# Minibinder design against cytokinin riboside 5'-monophosphate phosphoribohydrolase

The target is cytokinin riboside 5'-monophosphate phosphoribohydrolase from Lentinula, possibly one domain of it. Its site spans strands, helices and loops, including a long stretch near the C-terminus. The binder is a 92-residue helical miniprotein.

Target sequence: MVVPSAPKPARSICVLCGGNTGTEGKYAKLADDLAMLFHRNNWRLVYGGSPRGIMGRVSRTLAELGGEVIGIKPTPFLKYSNGKLPEWGYNELVPDIHTQKARMAELSDGYLFLPGGFGTLEEFCAFRMWRKLGIIQAPLVLLNFENYYEDLVKWIGLGADEGFISANAAAAFSIAPSLDSVHETFSSCSYVTDERLDLSDMAPPCDKEYLGRQLPVF

Starting binder: GEEEFFKRTLDAEAKLKRARNEAGYNLNMTLLFYSDERERARLIKEAYEELARQLRDVLENDREYLSEEEYRYYSTILEKAKEKAEEYARKL

A model of the two together, with the target as the first chain:
């Protein structure tokens, strides 16, 4: 019998973000603060394997602090980083972006969306649908950093008002105004579904893990 | 080496989570889209049987990549899945 050489992380959180934005000013500070939050809480980072931008800074900073970092990179995207994976953390190659999302999702028990562009929006929509279908069963959190996602939240509300989005679906994720709210959400819940599952009595044996269905604050 | 062992640890974690999530998906879809009680019971039984099969595979073949806590947790789920499969088999 082989015992793992290091303790398991308390959580495994997938972070999704814009690729080329803001390593300076407020986003550099956000990246550093997020890395410190992960480190303080023994949270493992799962991300898309970018060596640059916000995620490059978060992942490098956390790895330098001794935290566990997992990058999942599509092989076709290596050419955009000179054929190189990040020199920090553990990194995996996968054949395409669909496999990338699936691999990131299955390694994680929480999903955090930082400010980003269409790629981040696409990932949010995909993971939201996967949660609806029960393919993933964990909290989804939008970091509404300086109201970055305010118009998206309003659009979702309009969709609910117009009957295209059910009220339950419109409320089926968390809106975090700050990293303190992110901390509260992931510390209080690791298991979330849109539907009640017959597997609810199969919750983890740890006393500190949270159980049951939790609707996000919106 | 150490990196390969870590990858095997991650692969084992992923298999266990996928098995649980797929069972949850299949149960939810059964309850949402099937109203016939006998057909529901059959599909639910099959979902728990598949969960049990997948969990057993990882617990037996990937034991060295699991912590003691993970092993105990998923062994409990395996036994509950077997009990549930038997319960729904009796409804057929």

All structures and binding effects here, however plausible, are computed rather than measured. Each step changes the baseline, meaning the best binder so far.

## Step 1

For this binder, Ala14→Phe/Lys17→Arg/Leu27→Ile is predicted to hinder binding. On helix 1, Phe14 spreads over target Arg103, Glu106 and Leu107, Arg17 gains a salt bridge to target Asp109, and Ile27 trades target Leu199 for Leu197. However, the pose shifts, and binder Asn21 loses its hydrogen bond to the backbone of target Ile135. The local gains may come at the expense of overall fit. The start remains the baseline.

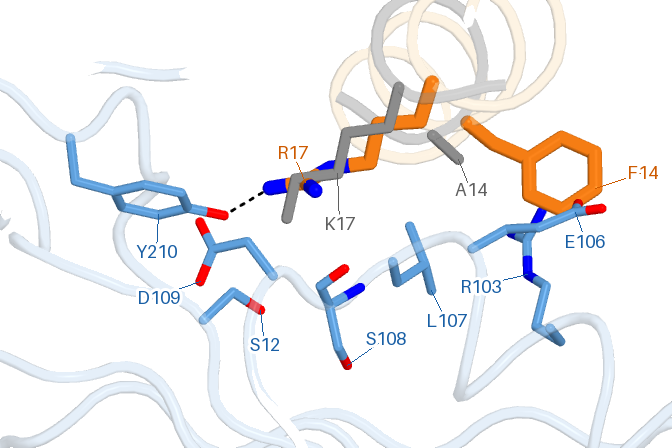
Lys17→Arg and Ala14→Phe near target Arg103, Glu106 and Asp109, with old side chains gray, new ones orange and target residues blue. Each close-up shows one of several predicted models, with close polar atoms joined by dashes; the text goes by what most predictions agree on, which may be fewer bonds.

## Step 2

Relative to the baseline, Glu3→Met/Leu10→Lys/Ala81→Val greatly weakens the predicted association. No reliable bound arrangement emerges. Binder Leu10 normally rests against target Ile70, Tyr90 and Leu107, so placing a charge in that hydrophobic patch is a plausible cause. The changes are dropped.

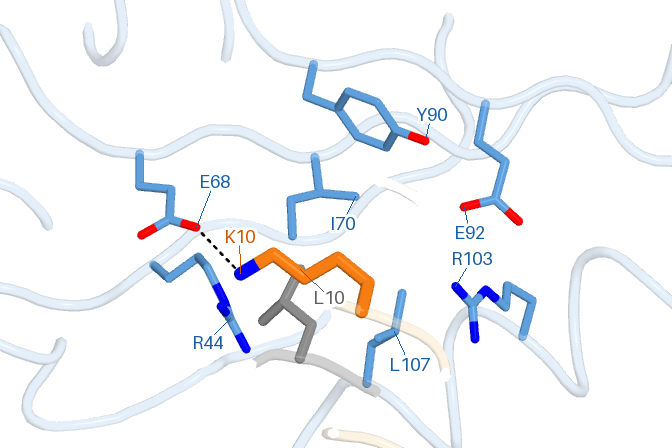
Leu10→Lys near target Ile70, Tyr90 and Leu107.

## Step 3

With Asp11→Thr/Glu64→Ser, the binder is expected to grip far more loosely than the baseline. It cannot be placed with confidence. Neutral threonine cannot keep the salt bridge from binder Asp11 to target Arg103, the likelier problem because binder Glu64 lies in a loop without steady target contact. The baseline stands.

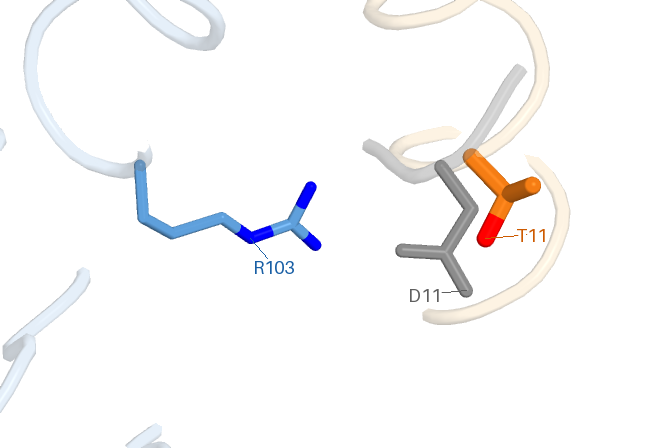
Asp11→Thr near target Arg103.

## Step 4

For Phe6→Tyr/Tyr74→Leu, the computed result is an increase in binding. Tyr6 keeps a ring against target Tyr90, and its added hydroxyl allows a hydrogen bond to target Glu68. On helix 3, Leu74 meets target Phe218, where tyrosine had no steady partner. As the pose shifts, binder Lys17 also escapes the like charge of target Arg44. Either change could be responsible, and both enter the baseline.

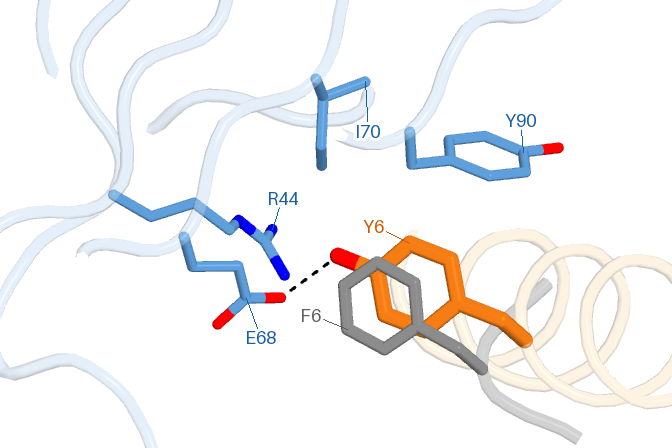
Phe6→Tyr near target Glu68, Ile70 and Tyr90.

## Step 5

In terms of predicted binding, Glu3→Lys/Ala23→Tyr/Asn28→Arg improves on the baseline. Where Asn28 only grazes the target's C-terminal loop, the longer, positive Arg28 lies along it, forming a salt bridge with target Glu195 and hydrogen bonds to Gln137 and Tyr191. Tyr23 reaches target Pro204, and Lys3 stays against target Tyr90. The pose shifts, costing binder Glu13 its bridge to target Lys8. The arginine network looks influential, though it is not tested alone. All three changes carry forward.

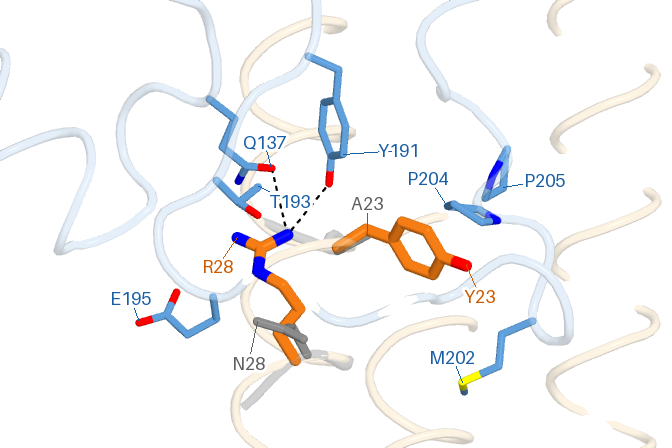
Asn28→Arg and Ala23→Tyr near target Gln137, Glu195 and Pro204, with the old binder laid onto the new pose.

## Step 6

Glu2→Ala/Arg20→Tyr/Arg28→Asp is predicted to give a much worse binder. The complex has no dependable pose. Asp28 is probably too short for the arginine's network and may repel target Glu195. Replacing binder Arg20, which leans on target Tyr191, could also matter, whereas binder Glu2 has little contact to lose. None is kept.

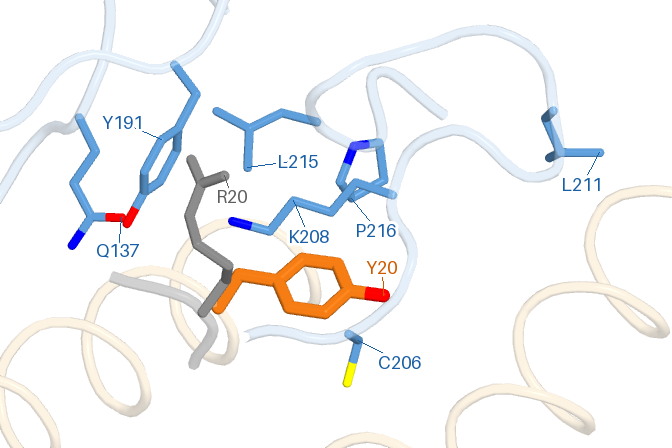
Arg20→Tyr near target Gln137, Tyr191 and Pro216.

## Step 7

For this binder, Lys7→Arg/Lys84→Tyr hinders modelled binding. Arg7 settles against target Glu92, without the lysine's close approach to positive target Arg103, and Tyr84 on helix 3 meets target Arg213 and Leu215. Yet the pose moves: binder Arg20 and Leu27 leave target Tyr191 and Leu199 for other partners. That exchange may outweigh the gains. The step 5 baseline stays.

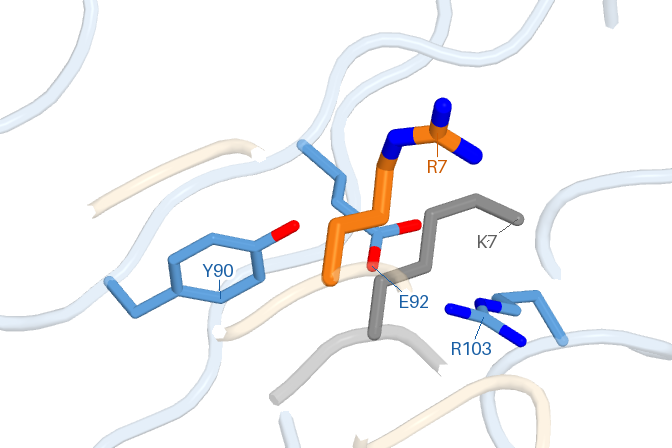
Lys7→Arg near target Tyr90, Glu92 and Arg103.

## Step 8

Relative to the baseline, Lys17→Arg/Gly24→Ile/Lys84→Tyr leaves the predicted association about the same. Ile24 adds packing against target Gln137, Tyr191 and Leu211, while Tyr84 finds no steady partner. Arg17 hydrogen-bonds to the backbone of target Glu106 but approaches positive target Arg44. In the shifted pose, binder Arg28 loses its hydrogen bond to target Tyr191. Gains and losses seem to cancel, and the baseline is unchanged.

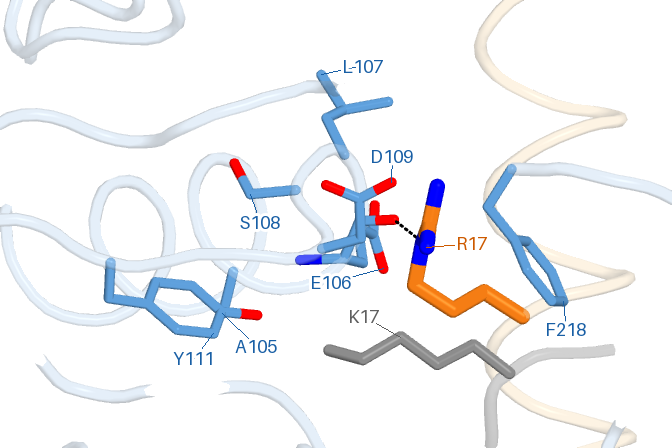
Lys17→Arg near target Ala105, Glu106 and Ser108.

## Step 9

Once Glu13→Gln/Leu27→Met/Tyr73→Leu is made, the expected grip is much looser. Gln13 reduces a salt bridge with target Arg44 to a hydrogen bond, Met27 loses target Leu199, and Leu73 makes no lasting contact. The pose shifts, and binder Arg28 loses its bridge to target Glu195. Weaker charge pairing along helix 1 may explain the drop. The set is discarded.

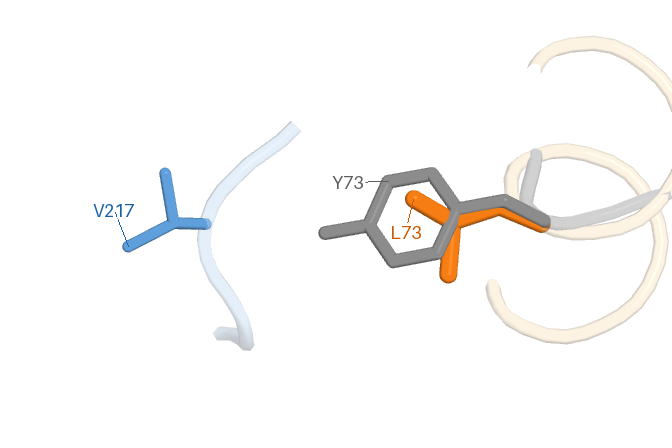
Tyr73→Leu near target Val217, with the old binder laid onto the new pose.

## Step 10

For Leu10→Thr/Leu31→Met/Leu74→Trp, the computed result is a large decrease in binding. With no trustworthy pose, only the old contacts offer clues. Small, polar Thr10 may underfill the patch around target Ile70, while Met31 and bulky Trp74 may disturb packing against target Leu197 and Leu215, respectively. The baseline keeps its leucines.

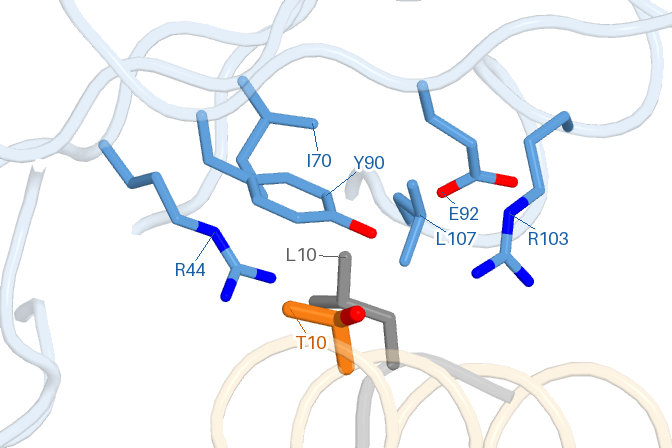
Leu10→Thr near target Ile70, Tyr90 and Leu107.

## Step 11

In terms of predicted binding, Ala14→Arg/Arg28→Thr/Tyr48→Met is a large setback. Arg14 pairs with target Glu92 but crowds positive target Arg103, which loses its bridge to binder Asp11. Thr28 touches target Leu133 in place of the whole arginine network. On helix 2, Met48 lacks the tyrosine's hydrogen bond to the backbone of target Met202. Each change could contribute, and none is kept.

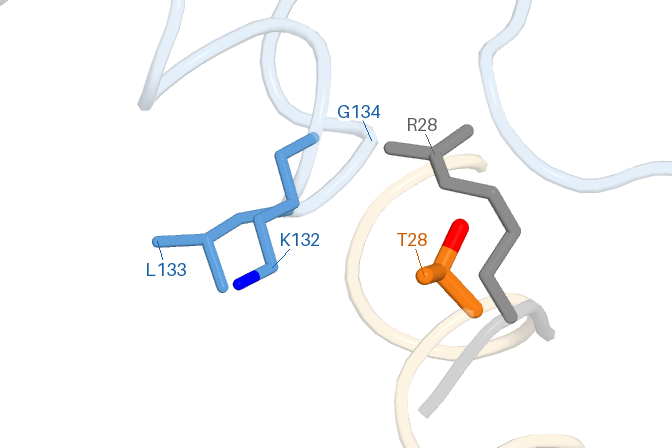
Arg28→Thr near target Lys132, Leu133 and Gly134, with the old binder laid onto the new pose.

## Step 12

Glu2→Ala/Lys7→Arg/Lys17→Arg is predicted to give a better binder. Arg7 lies against target Glu92, apparently easing repulsion from target Arg103. Arg17 donates hydrogen bonds to the target backbone at Glu106 and Ser108, this time without nearing target Arg44. Ala2 has no steady contact. Both arginines appear in earlier sets that bring no gain, so their value probably depends on accompanying changes. This becomes the baseline.

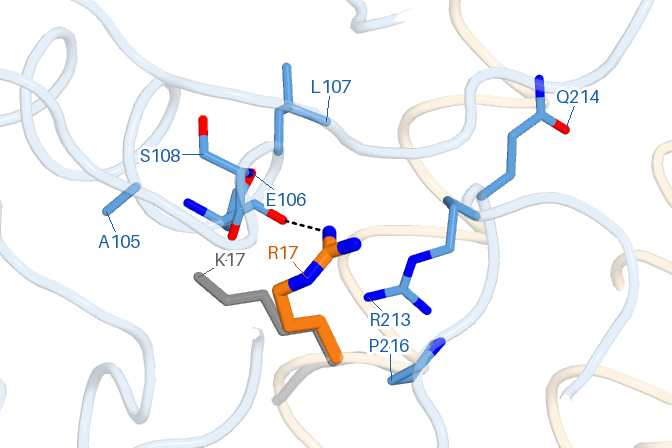
Lys17→Arg near target Glu106, Leu107 and Ser108.

## Step 13

For this binder, Leu10→Phe/Asp11→Gln is predicted to hinder binding severely. No convincing complex forms. The rigid ring of Phe10 may fit the target's hydrophobic patch poorly, and neutral Gln11 cannot form the salt bridge to target Arg103. These effects cannot be separated, and both changes are dropped.

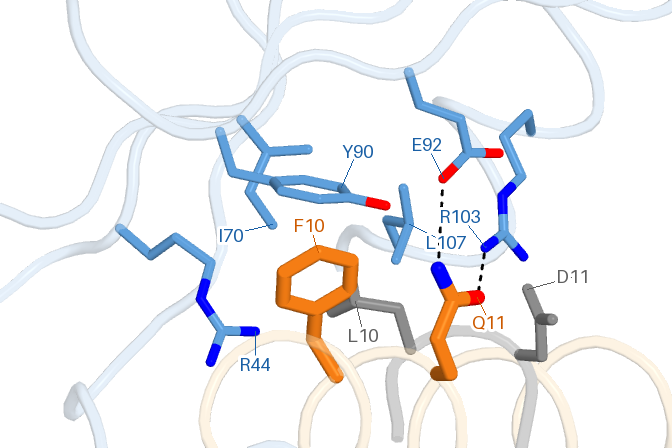
Leu10→Phe and Asp11→Gln near target Ile70, Tyr90, Arg103 and Leu107.

## Step 14

Relative to the baseline, Tyr25→Arg/Leu74→Tyr weakens the modelled association. Arg25 keeps contact with target Gly134 but loses hydrophobic Leu133, while Tyr74 trades target Leu215 for Phe218. Binder Leu16 also leaves target Pro216, and binder Arg28 loses its hydrogen bond to target Gln137. A poorer fit against these loops is a reasonable explanation. The baseline holds.

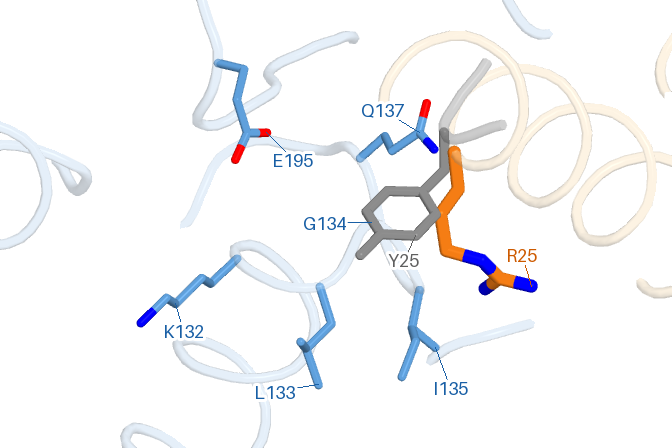
Tyr25→Arg near target Leu133, Gly134 and Gln137.

## Step 15

With Ala14→Tyr/Ile77→Leu, the binder is expected to grip far more loosely. Tyr14 presses against target Arg103 and Glu106, and binder Arg17 exchanges its backbone hydrogen bonds for a salt bridge to target Asp109. Leu77 on helix 3 keeps target Pro205 but loses Phe218. As in steps 1 and 11, bulk at position 14 may disturb neighboring contacts. Neither change is kept.

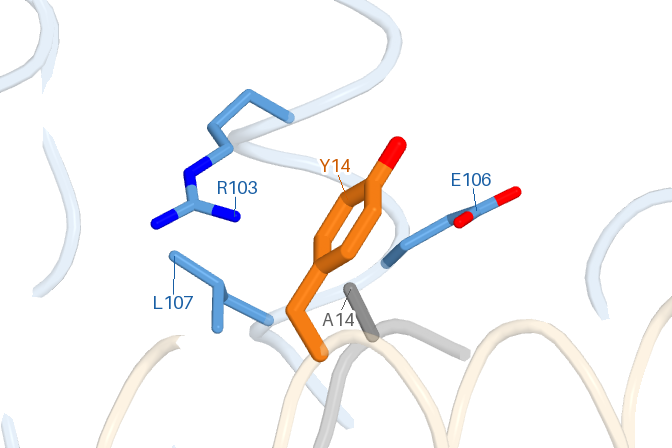
Ala14→Tyr near target Arg103, Glu106 and Leu107.

## Step 16

For Leu10→Trp/Asn21→Arg/Glu70→Phe, the computed result is a large decrease in binding. The binder's placement is too uncertain to read contacts from. Trp10 may overfill the leucine's patch, Arg21 may be too long to keep the hydrogen bond to the backbone of target Ile135, and Phe70 removes the charge that pairs with target Lys8. The baseline stays.

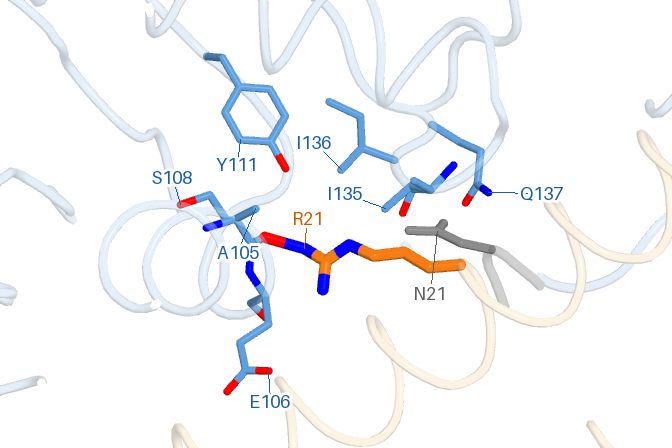
Asn21→Arg near target Ile135, Ile136 and Gln137.

## What this target wants from a binder

The best design is the step 12 baseline, predicted to bind far better than the start. It carries Glu2→Ala/Glu3→Lys/Phe6→Tyr/Lys7→Arg/Lys17→Arg/Ala23→Tyr/Asn28→Arg/Tyr74→Leu.

Final binder: GAKEFYRRTLDAEAKLRRARNEYGYNLRMTLLFYSDERERARLIKEAYEELARQLRDVLENDREYLSEEEYRYLSTILEKAKEKAEEYARKL

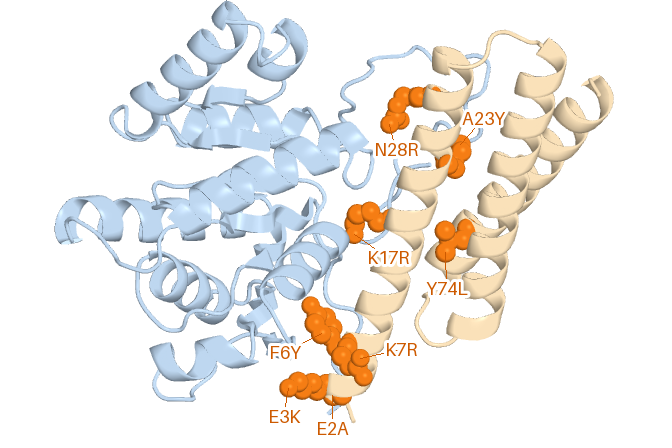
The final complex, with the target pale blue, the binder pale orange and side chains that differ from the start as orange spheres.

Because every step combines changes, single-position preferences are inferences. Helix 1 carries most of the interface. Near its start, the predictions favor a hydrogen-bonding aromatic at position 6 for target Glu68, leucine at 10 for the hydrophobic patch, acids at 11 and 13 for target Arg103 and Arg44, and a small residue at 14. Arginines at 7 and 17 suit the final context.

Farther along, they favor Asn21 for bonding to the target backbone, tyrosines at 23 and 25 against the target's loops, and a long, positive Arg28 facing target Glu195. Binder Leu27, Leu31, Leu74 and Ile77 supply hydrophobic packing against the target's C-terminal stretch.

The predictions disfavor sets that put charged, polar or aromatic residues at binder position 10, neutralize 11 or 13, enlarge 14, or shorten Arg28. New contacts appear to be worth little when they displace the network already running along helix 1.